The target is a death-on-curing family toxin of a type II toxin-antitoxin system, from a Candidatus Aenigmatarchaeota archaeon: MKIEYPSVDDIINANKKAVELLRATKAEKHEILAPKYKIEEIIEKAKGCEGSIKKKAAFLLVEINRKHLFASANKRTSFLVSADFLLANEGKIPLKRKEDVKFLIEIREGKRDLEEVIRWLDG

The starting binder is a 119-residue nanobody: QVQLQESGGGLVQSGGSLRLSCAASRNSYRLVYMGWYRQAPGNQRELVASIFVNGETAYVDSVKGRFTISRDIAENTVYLQMNSLNPEDTAVYYCKGVEMRFGDTKEYWGKGTQVTVSS

The two are predicted to dock like this:
């Protein structure tokens, strides 16, 4: 079974779209802060991660959320990339309520371990 | 091939309420963004409210506290609850959906529903 992974450009474009879709209501900009090899390292680590599709999705979410790759919309980008990964490889995405955005904040603050993120992606 | 259908528009007196619905076809679970936009005669279409797949919402300042966007997960439907309406809210309201797949996006628009707020 071949797993579909995002490219560096897919992650960059996810941030661009996350910013563009809310530009009318938020003062945000699409700007890459990290060098592209840092984004590639995250992808390669996800490929090397043994375990379920959900574990790999959680890894991508946590890494993109915490690494400050972009000037804006890192939380939104982390969720978009992980959701797209789940859709491509499991055919479904998690549907989240508005209050679940707090969970993404808690991930960045270091308050959630990977197992909690995996369970949260299950819904 | 997502189809979006708005409903719930109509005529209402100032101070009144309406609830708009936007029903999406079977593939709507692939929509990472859904939003309501409005266009009054002679104006450009403007964002009103939006909801991301992660549950995050956003509103333009003129509707904050009066309008609420929400999602019915089971019915593939997004709603706009509009309270305390005034004549400046009169417009055609459009539903927008955005599908994203690894760097590619597709945008979908409904045909619109008229909201008219009388004095």

The site is largely helical. The target's Leu21, Leu22, Phe79, Leu80 and Ile93 offer hydrophobic surface, with basic Lys26, Lys75 and Arg76 near the binder's CDR2 loop and acidic Asp10 and Asp84 near its CDR3. Numbering runs sequentially along each chain and follows no antibody scheme. All structures and binding effects here are computed, so experiments might show something different.

What happens when the starting design, our current lead, takes the replacements Y29W, N54Q and G103N? Predicted binding is essentially unchanged. In CDR2, Gln54 rests on the target's Phe79 and Leu104 just as asparagine does. Position 29 of CDR1 stays at the fringe, Asn103 in CDR3 gives up glycine's faint contacts, and the binder's Phe102 slips off target Tyr5 and Ala88. The lead stays.

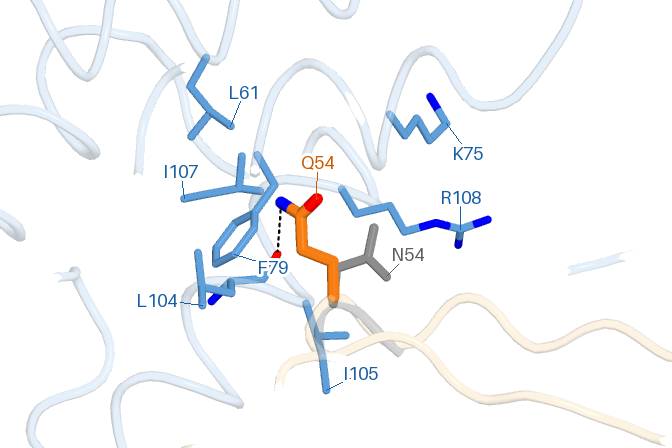
N54Q near target Phe79 and Leu104, with the old binder laid onto the new pose, the old side chain gray, the new one orange and target residues blue. Only one of the repeated predictions is pictured each time, with dashes for its possible hydrogen bonds; the text follows the consensus of the predictions, so the two can differ.

How does a mutant with N54M, G55V and T105S fare? It is predicted to destabilize the complex. The binder's Met54 loses the target's Phe79 and Leu104, and the smaller Ser105 in CDR3 only grazes target Lys17. Val55 settles against target Lys98, apparently too little to compensate. A hydrophobic side chain does not necessarily find the hydrophobic surface beside it.

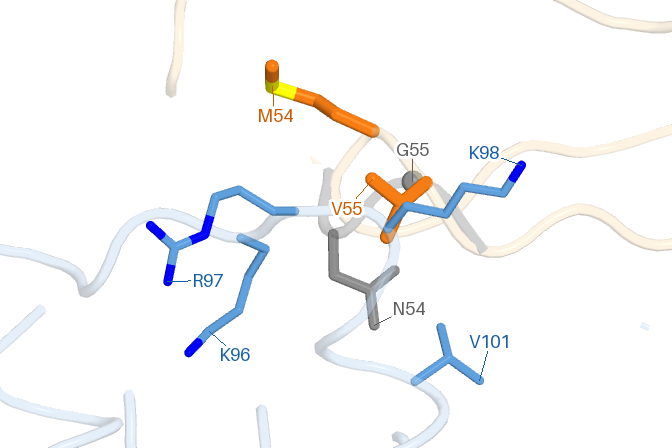
N54M and G55V near target Lys96, Arg97, Lys98 and Val101, with the old binder laid onto the new pose.

What about E56A, Y59F and G103E? The predicted effect is strongly negative, and no reliable bound arrangement emerges. In the current lead, Glu56 of CDR2 forms salt bridges with the target's Lys26 and Arg76, which alanine cannot do, while Tyr59 only brushes target Thr25. Glu103 would also bring negative charge near target Asp10. Either change of charge could matter, and neither is tested alone.

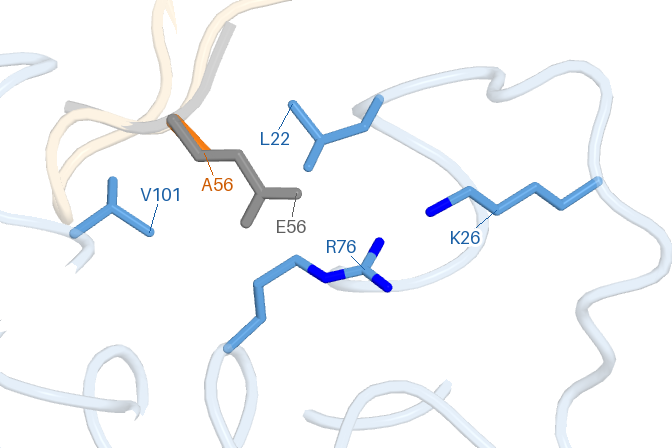
E56A with target Leu22, Lys26 and Arg76.

Where do F52D, R101K and F102A take the design? This mutant is computed to be highly unfavorable, with its placement left uncertain. The lead's Phe52 lies against target Ala18, Leu22, Arg76 and Leu80, while its Phe102 covers a patch including target Tyr5, Pro6 and Phe85. Its Arg101 makes little contact. Removing both rings probably strips much of the nonpolar contact from CDR2 and CDR3.

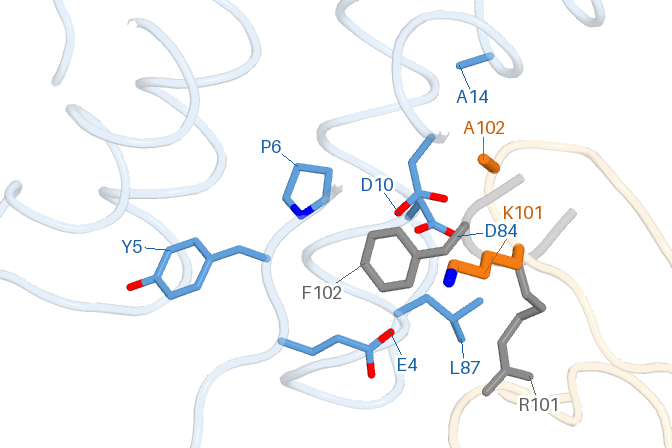
F102A and R101K with target Tyr5, Pro6, Asp10 and Asp84.

What comes of Y29M, V53I and N54T? The predicted effect is neutral, and the current lead is kept. In CDR2, Thr54 retains target Phe79 and Leu104, reaches target Arg76, and makes a hydrogen bond between its backbone and that of target Val101. The framework's Ile73 also picks up target Lys96. Ile53 keeps target Phe79, but both it and Met29 lose touch with target Ile93, so gains and losses may cancel.

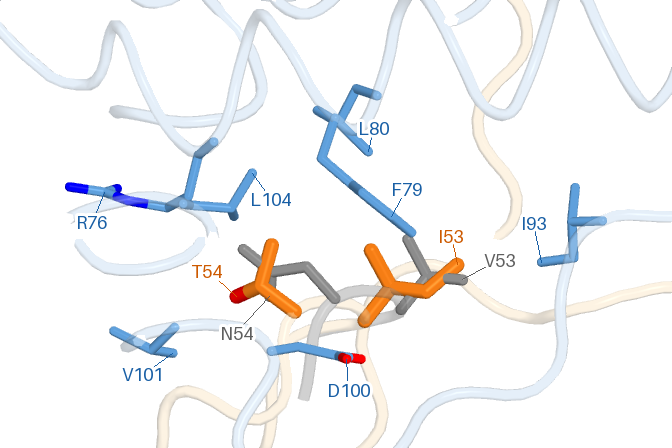
N54T and V53I with target Arg76, Phe79, Ile93, Val101 and Leu104.

What would you expect from R30F, V32I and E56H? Together they are expected to hurt badly, and the complex cannot be modelled with confidence. The lead's Arg30 and Val32, in CDR1, touch target Leu87 and Leu80, respectively. Mostly neutral histidine is a poor substitute in Glu56's salt bridges, so suspicion again falls on the lost charge, though the CDR1 replacements may contribute.

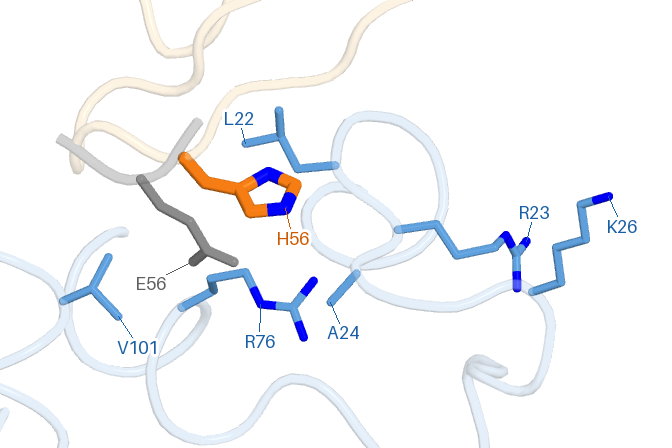
E56H with target Leu22, Lys26 and Arg76.

Suppose the replacements are Y33W, V53F and T105V: what then? They are predicted to destabilize the complex severely, leaving no dependable structure to inspect. In the current lead, Tyr33 of CDR1 meets target Leu21, Val53 sits against target Phe79 and Ile93, and Thr105 lies along target Lys17. Enlarging two contact residues at once may crowd the interface, but this mutant cannot tell us which replacement is responsible.

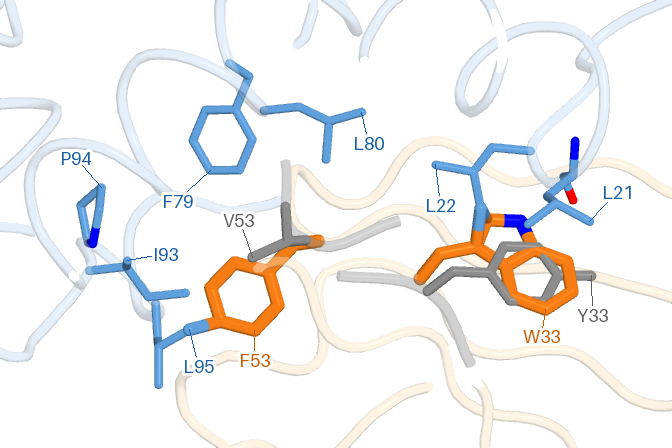
V53F and Y33W with target Leu21, Phe79, Leu80 and Ile93.

How does the complex respond to R30W, G55D and T105D? The computed result is very unfavorable, and the binder's position is unresolved. The aspartates might look well placed, since the lead's Gly55 is near target Lys96, Arg97 and Lys98, and its Thr105 touches target Lys17. Perhaps CDR2 suffers from losing glycine's flexibility, or tryptophan fits poorly where Arg30 meets target Leu87. The old contacts do not settle the matter.

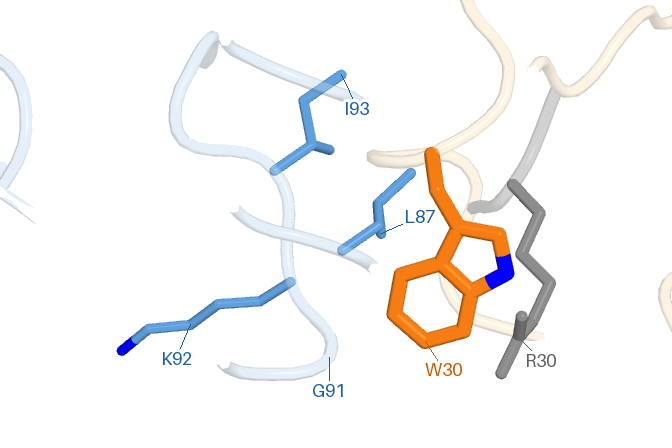
R30W with target Leu87, Lys92 and Ile93.

What do F52W, E56W and F102Y do together? Their predicted effect is sharply negative, with no trustworthy model of the bound state. All three replacements enlarge side chains that already touch the target, and two put tryptophan into CDR2 beside target Arg76. Crowding is plausible, as is a cost from losing Glu56's salt bridges. The smaller change at binder position 102 cannot be judged in this company.

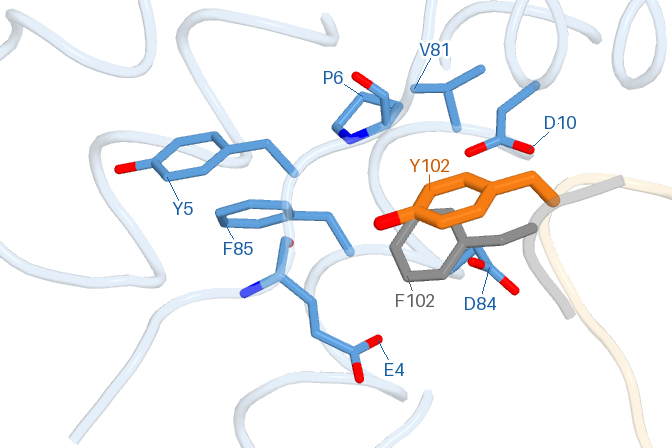
F102Y with target Glu4, Tyr5, Pro6, Asp10 and Asp84.

And a mutant carrying V32L, F52M and R101K? It is expected neither to help nor to hurt, so the current lead stands. The binder's Met52 keeps target Leu22, Arg76 and Leu80, losing only Ala18, which suggests that a flexible nonpolar chain can stand in for the ring. Leu32 holds target Leu80 and extends to Ile93, while Lys101 remains as marginal as the arginine it replaces.

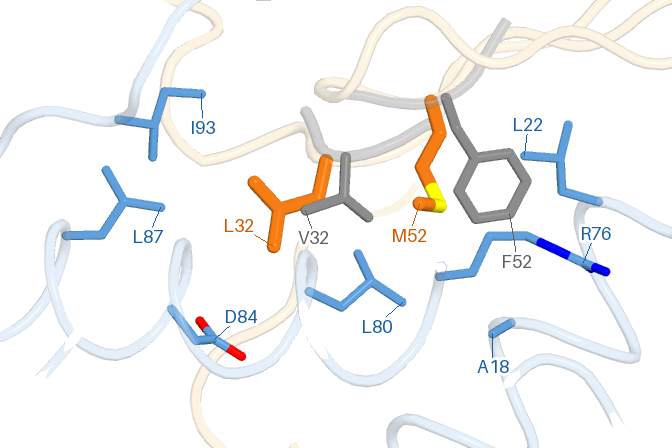
F52M and V32L with target Ala18, Leu22, Arg76, Leu80 and Ile93.

What is your guess for G55Y, F102H and T105E? This combination is computed to be unfavorable. The binder's Tyr55 lies along target Lys96, Arg97 and Lys98 and hydrogen bonds to the Lys96 backbone, and Glu105 stays against target Lys17. His102, however, exchanges phenylalanine's broad footprint for a hydrogen bond to target Asp84. The lost CDR3 packing probably outweighs what CDR2 gains.

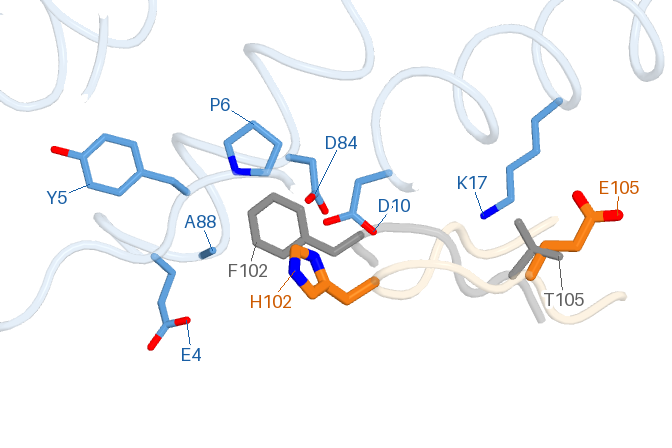
F102H and T105E with target Tyr5, Pro6, Asp10, Lys17 and Asp84.

How do R30N, Y33N and F102L compare with the current lead? Modelled binding is about level, and the mutant is not carried forward. The binder's Leu102 covers a smaller patch, made of target Asp10, Ala14 and Asp84, while Arg101 gains a salt bridge to that same Asp84. Asn33 still meets target Leu21, but Asn30 loosens from target Leu87, and Met100 and Thr105 come away from target Ala14 and Lys17. Leucine may preserve enough nonpolar contact for the new salt bridge to make up the difference.

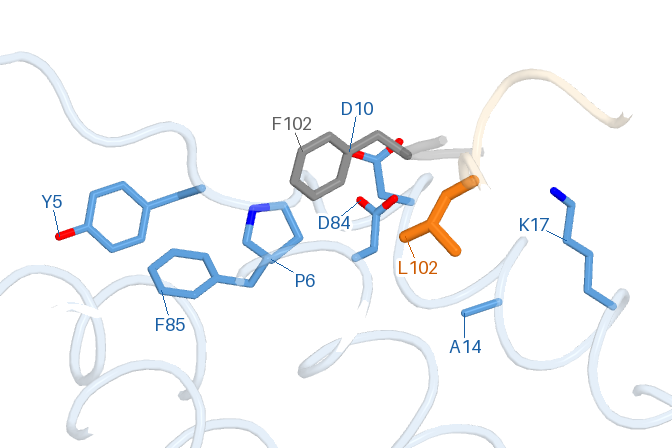
F102L with target Asp10, Ala14 and Asp84.

What follows from Y33W, M34V and N54D? They are predicted to stabilize the complex, and this mutant becomes the current lead. The binder's Asp54 keeps target Phe79 and Leu104 and adds a salt bridge to target Lys75, which Glu56 now reaches too. Aspartate has nearly asparagine's shape, with a charge that plausibly suits this basic patch. In CDR1, Trp33 stays against target Leu21 and adds a hydrogen bond to its backbone, while position 34 makes no lasting contact before or after. The credit cannot be divided, but tryptophan can evidently be accommodated at 33, which shifts suspicion for its earlier showing toward V53F or T105V.

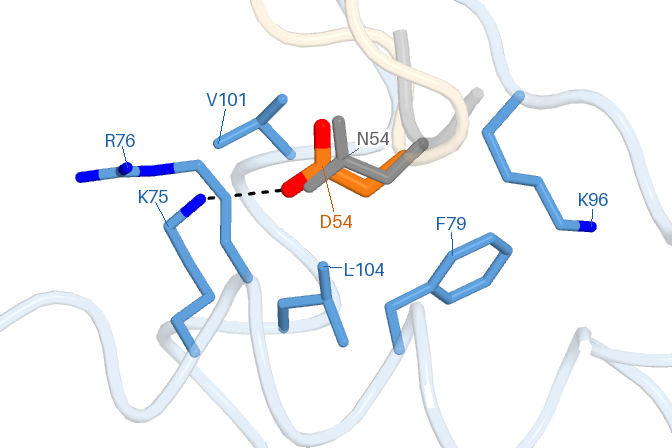
N54D with target Lys75, Phe79 and Leu104.

From this lead, what is the effect of V53P, T57I and R101G? The predicted effect is positive, and all three pass into the current lead. In CDR2, Pro53 retains target Phe79 and the backbone hydrogen bond to target Lys96. It gives up target Ile93 and Leu95, which the binder's Val32 takes over as it leaves target Leu80. Ile57 makes firmer contact with target Lys98 than threonine does, and Gly101 hydrogen bonds through its backbone to target Asp84, which arginine only skims. Elsewhere, binder Tyr29 gains target Leu87, while Trp33 and Met100 lose their packing against target Leu21 and Ala14. Proline may steady CDR2 while glycine lets CDR3 come closer.

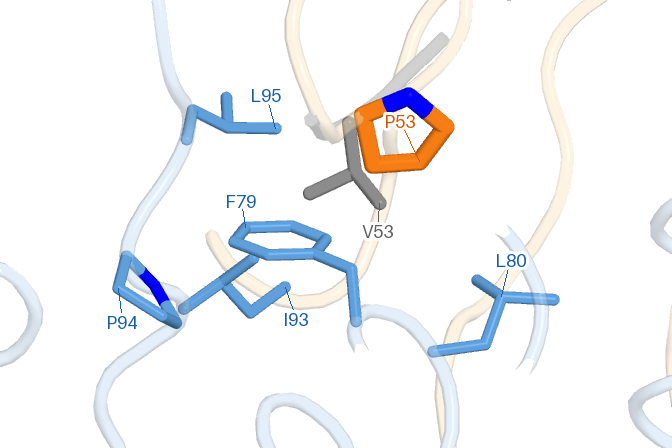
V53P with target Phe79, Leu80, Ile93 and Leu95.

What happens with A58D, E99R and M100S? They are expected to hurt a great deal. In CDR2, Asp58 trades alanine's contact with target Thr25 for salt bridges to target Lys26 and Arg76. In CDR3, Ser100 hydrogen bonds to target Asp84, and position 99 stays clear of the target. Yet Met100's contacts with target Leu80 and Ile93 are gone, and the binder's Phe52 leaves target Ala18 and Leu80. New polar bonds seem a poor exchange for covering this hydrophobic surface, although the charge reversal at 99 could also act indirectly.

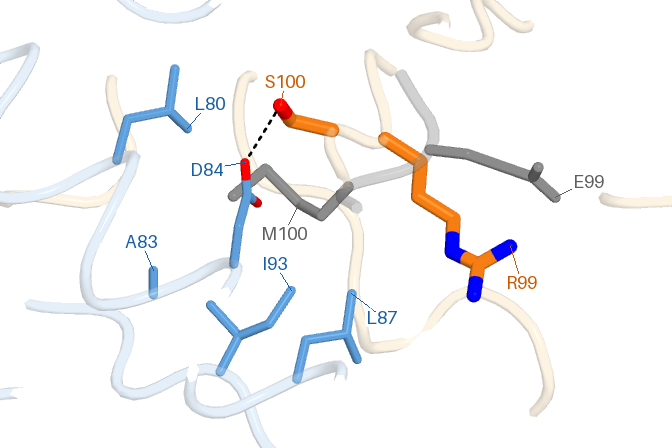
M100S and E99R with target Leu80, Asp84 and Ile93.

How about G101R, T105V and K106T? The mutant is computed to be unfavorable and is set aside. Restored to CDR3, Arg101 forms a salt bridge with target Glu4 and touches target Ala88, but glycine's backbone bond to target Asp84 disappears. Val105 stays against target Lys17 without threonine's hydrogen bond, and position 106 has no persistent contact either way. The binder's Val32 and Met100 both leave target Ile93 as several older contacts return. The two lost hydrogen bonds are a reasonable explanation, though the shifted packing may count too.

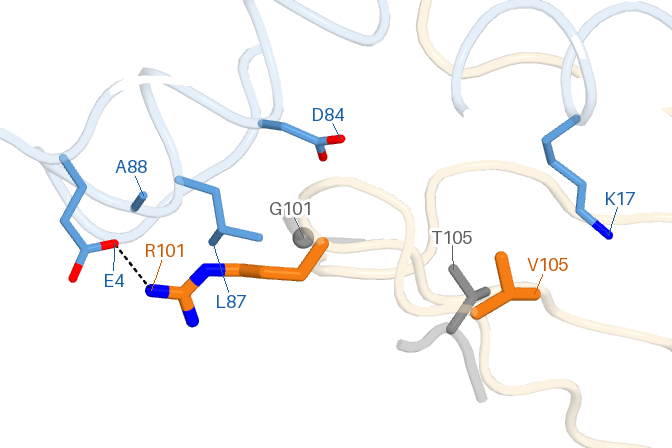
G101R and T105V with target Glu4, Lys17, Asp84 and Ala88.

Where do V32G, S50V and F102Y leave us? They are expected to help, and the mutant takes over as the current lead. The binder's Tyr102 keeps target Pro6, Asp10 and Asp84, exchanges target Phe85 for Glu4, Tyr5 and Ala88, and hydrogen bonds to the Glu4 backbone, which phenylalanine's side chain cannot do. Gly32 largely releases target Ile93 and Leu95, perhaps making room, since Trp33 now rests on target Leu21 and Leu80 and Pro53 also reaches Leu80. Val50 in CDR2 remains peripheral, and the framework's Arg71 loses a hydrogen bond to the backbone of target Lys96. Tyrosine's share is not isolated, but its earlier appearance was probably spoiled by F52W or E56W.

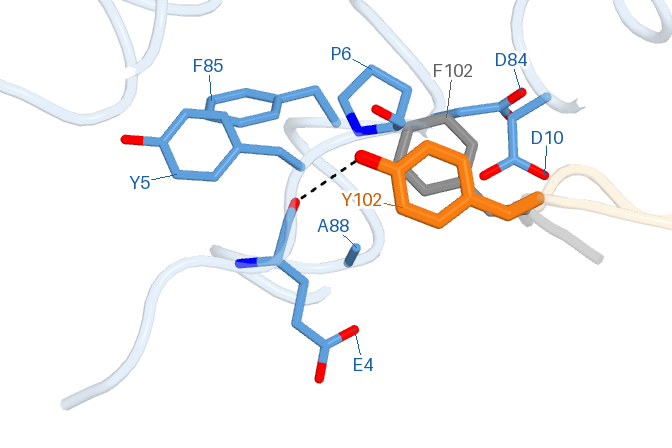
F102Y with target Glu4, Tyr5, Pro6, Asp10, Asp84 and Ala88.

This mutant is the best design overall, with a confidently modelled interface and predicted binding far better than at the start. It carries V32G, Y33W, M34V, S50V, V53P, N54D, T57I, R101G and F102Y.

Its sequence is: QVQLQESGGGLVQSGGSLRLSCAASRNSYRLGWVGWYRQAPGNQRELVAVIFPDGEIAYVDSVKGRFTISRDIAENTVYLQMNSLNPEDTAVYYCKGVEMGYGDTKEYWGKGTQVTVSS

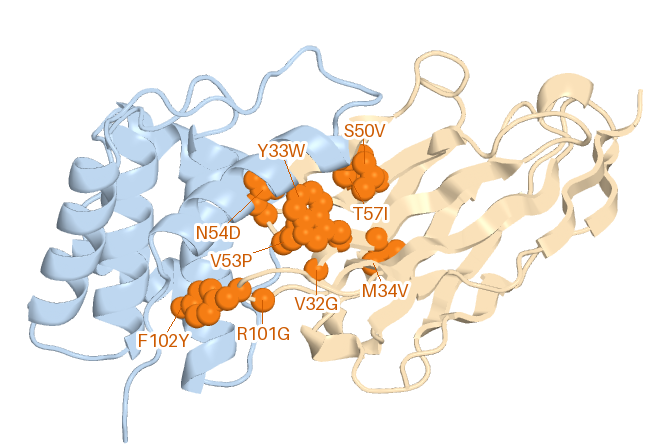
The whole final complex, with the target pale blue, the binder pale orange and the side chains that differ from the start as orange spheres.

So what does this target want from a binder? The predictions favor nonpolar cover for its Leu21, Leu22, Phe79, Leu80 and Ile93, supplied here by the binder's Trp33, Phe52, Pro53 and Met100, with methionine apparently tolerated at 52. They also favor acid beside the basic patch. Binder Glu56 ends up bridging target Lys26, Lys75 and Arg76, and every mutant that replaces it is computed to be far worse. Binder Asp54 fits against target Phe79 and Leu104, although its own salt bridge is absent from the final model.

In CDR3, the predictions favor a large, mostly nonpolar side chain at 102, with tyrosine adding a hydrogen bond, flanked by glycines at 101 and 103 whose backbones bond to target Asp10, Asn13, Lys17 and Asp84. They disfavor mutants that put aspartate at binder position 52, serine at 100, alanine or histidine at 102, or bulkier rings into CDR2, even where new polar bonds appear. Because the replacements always come in groups, each of these preferences is an inference from combinations.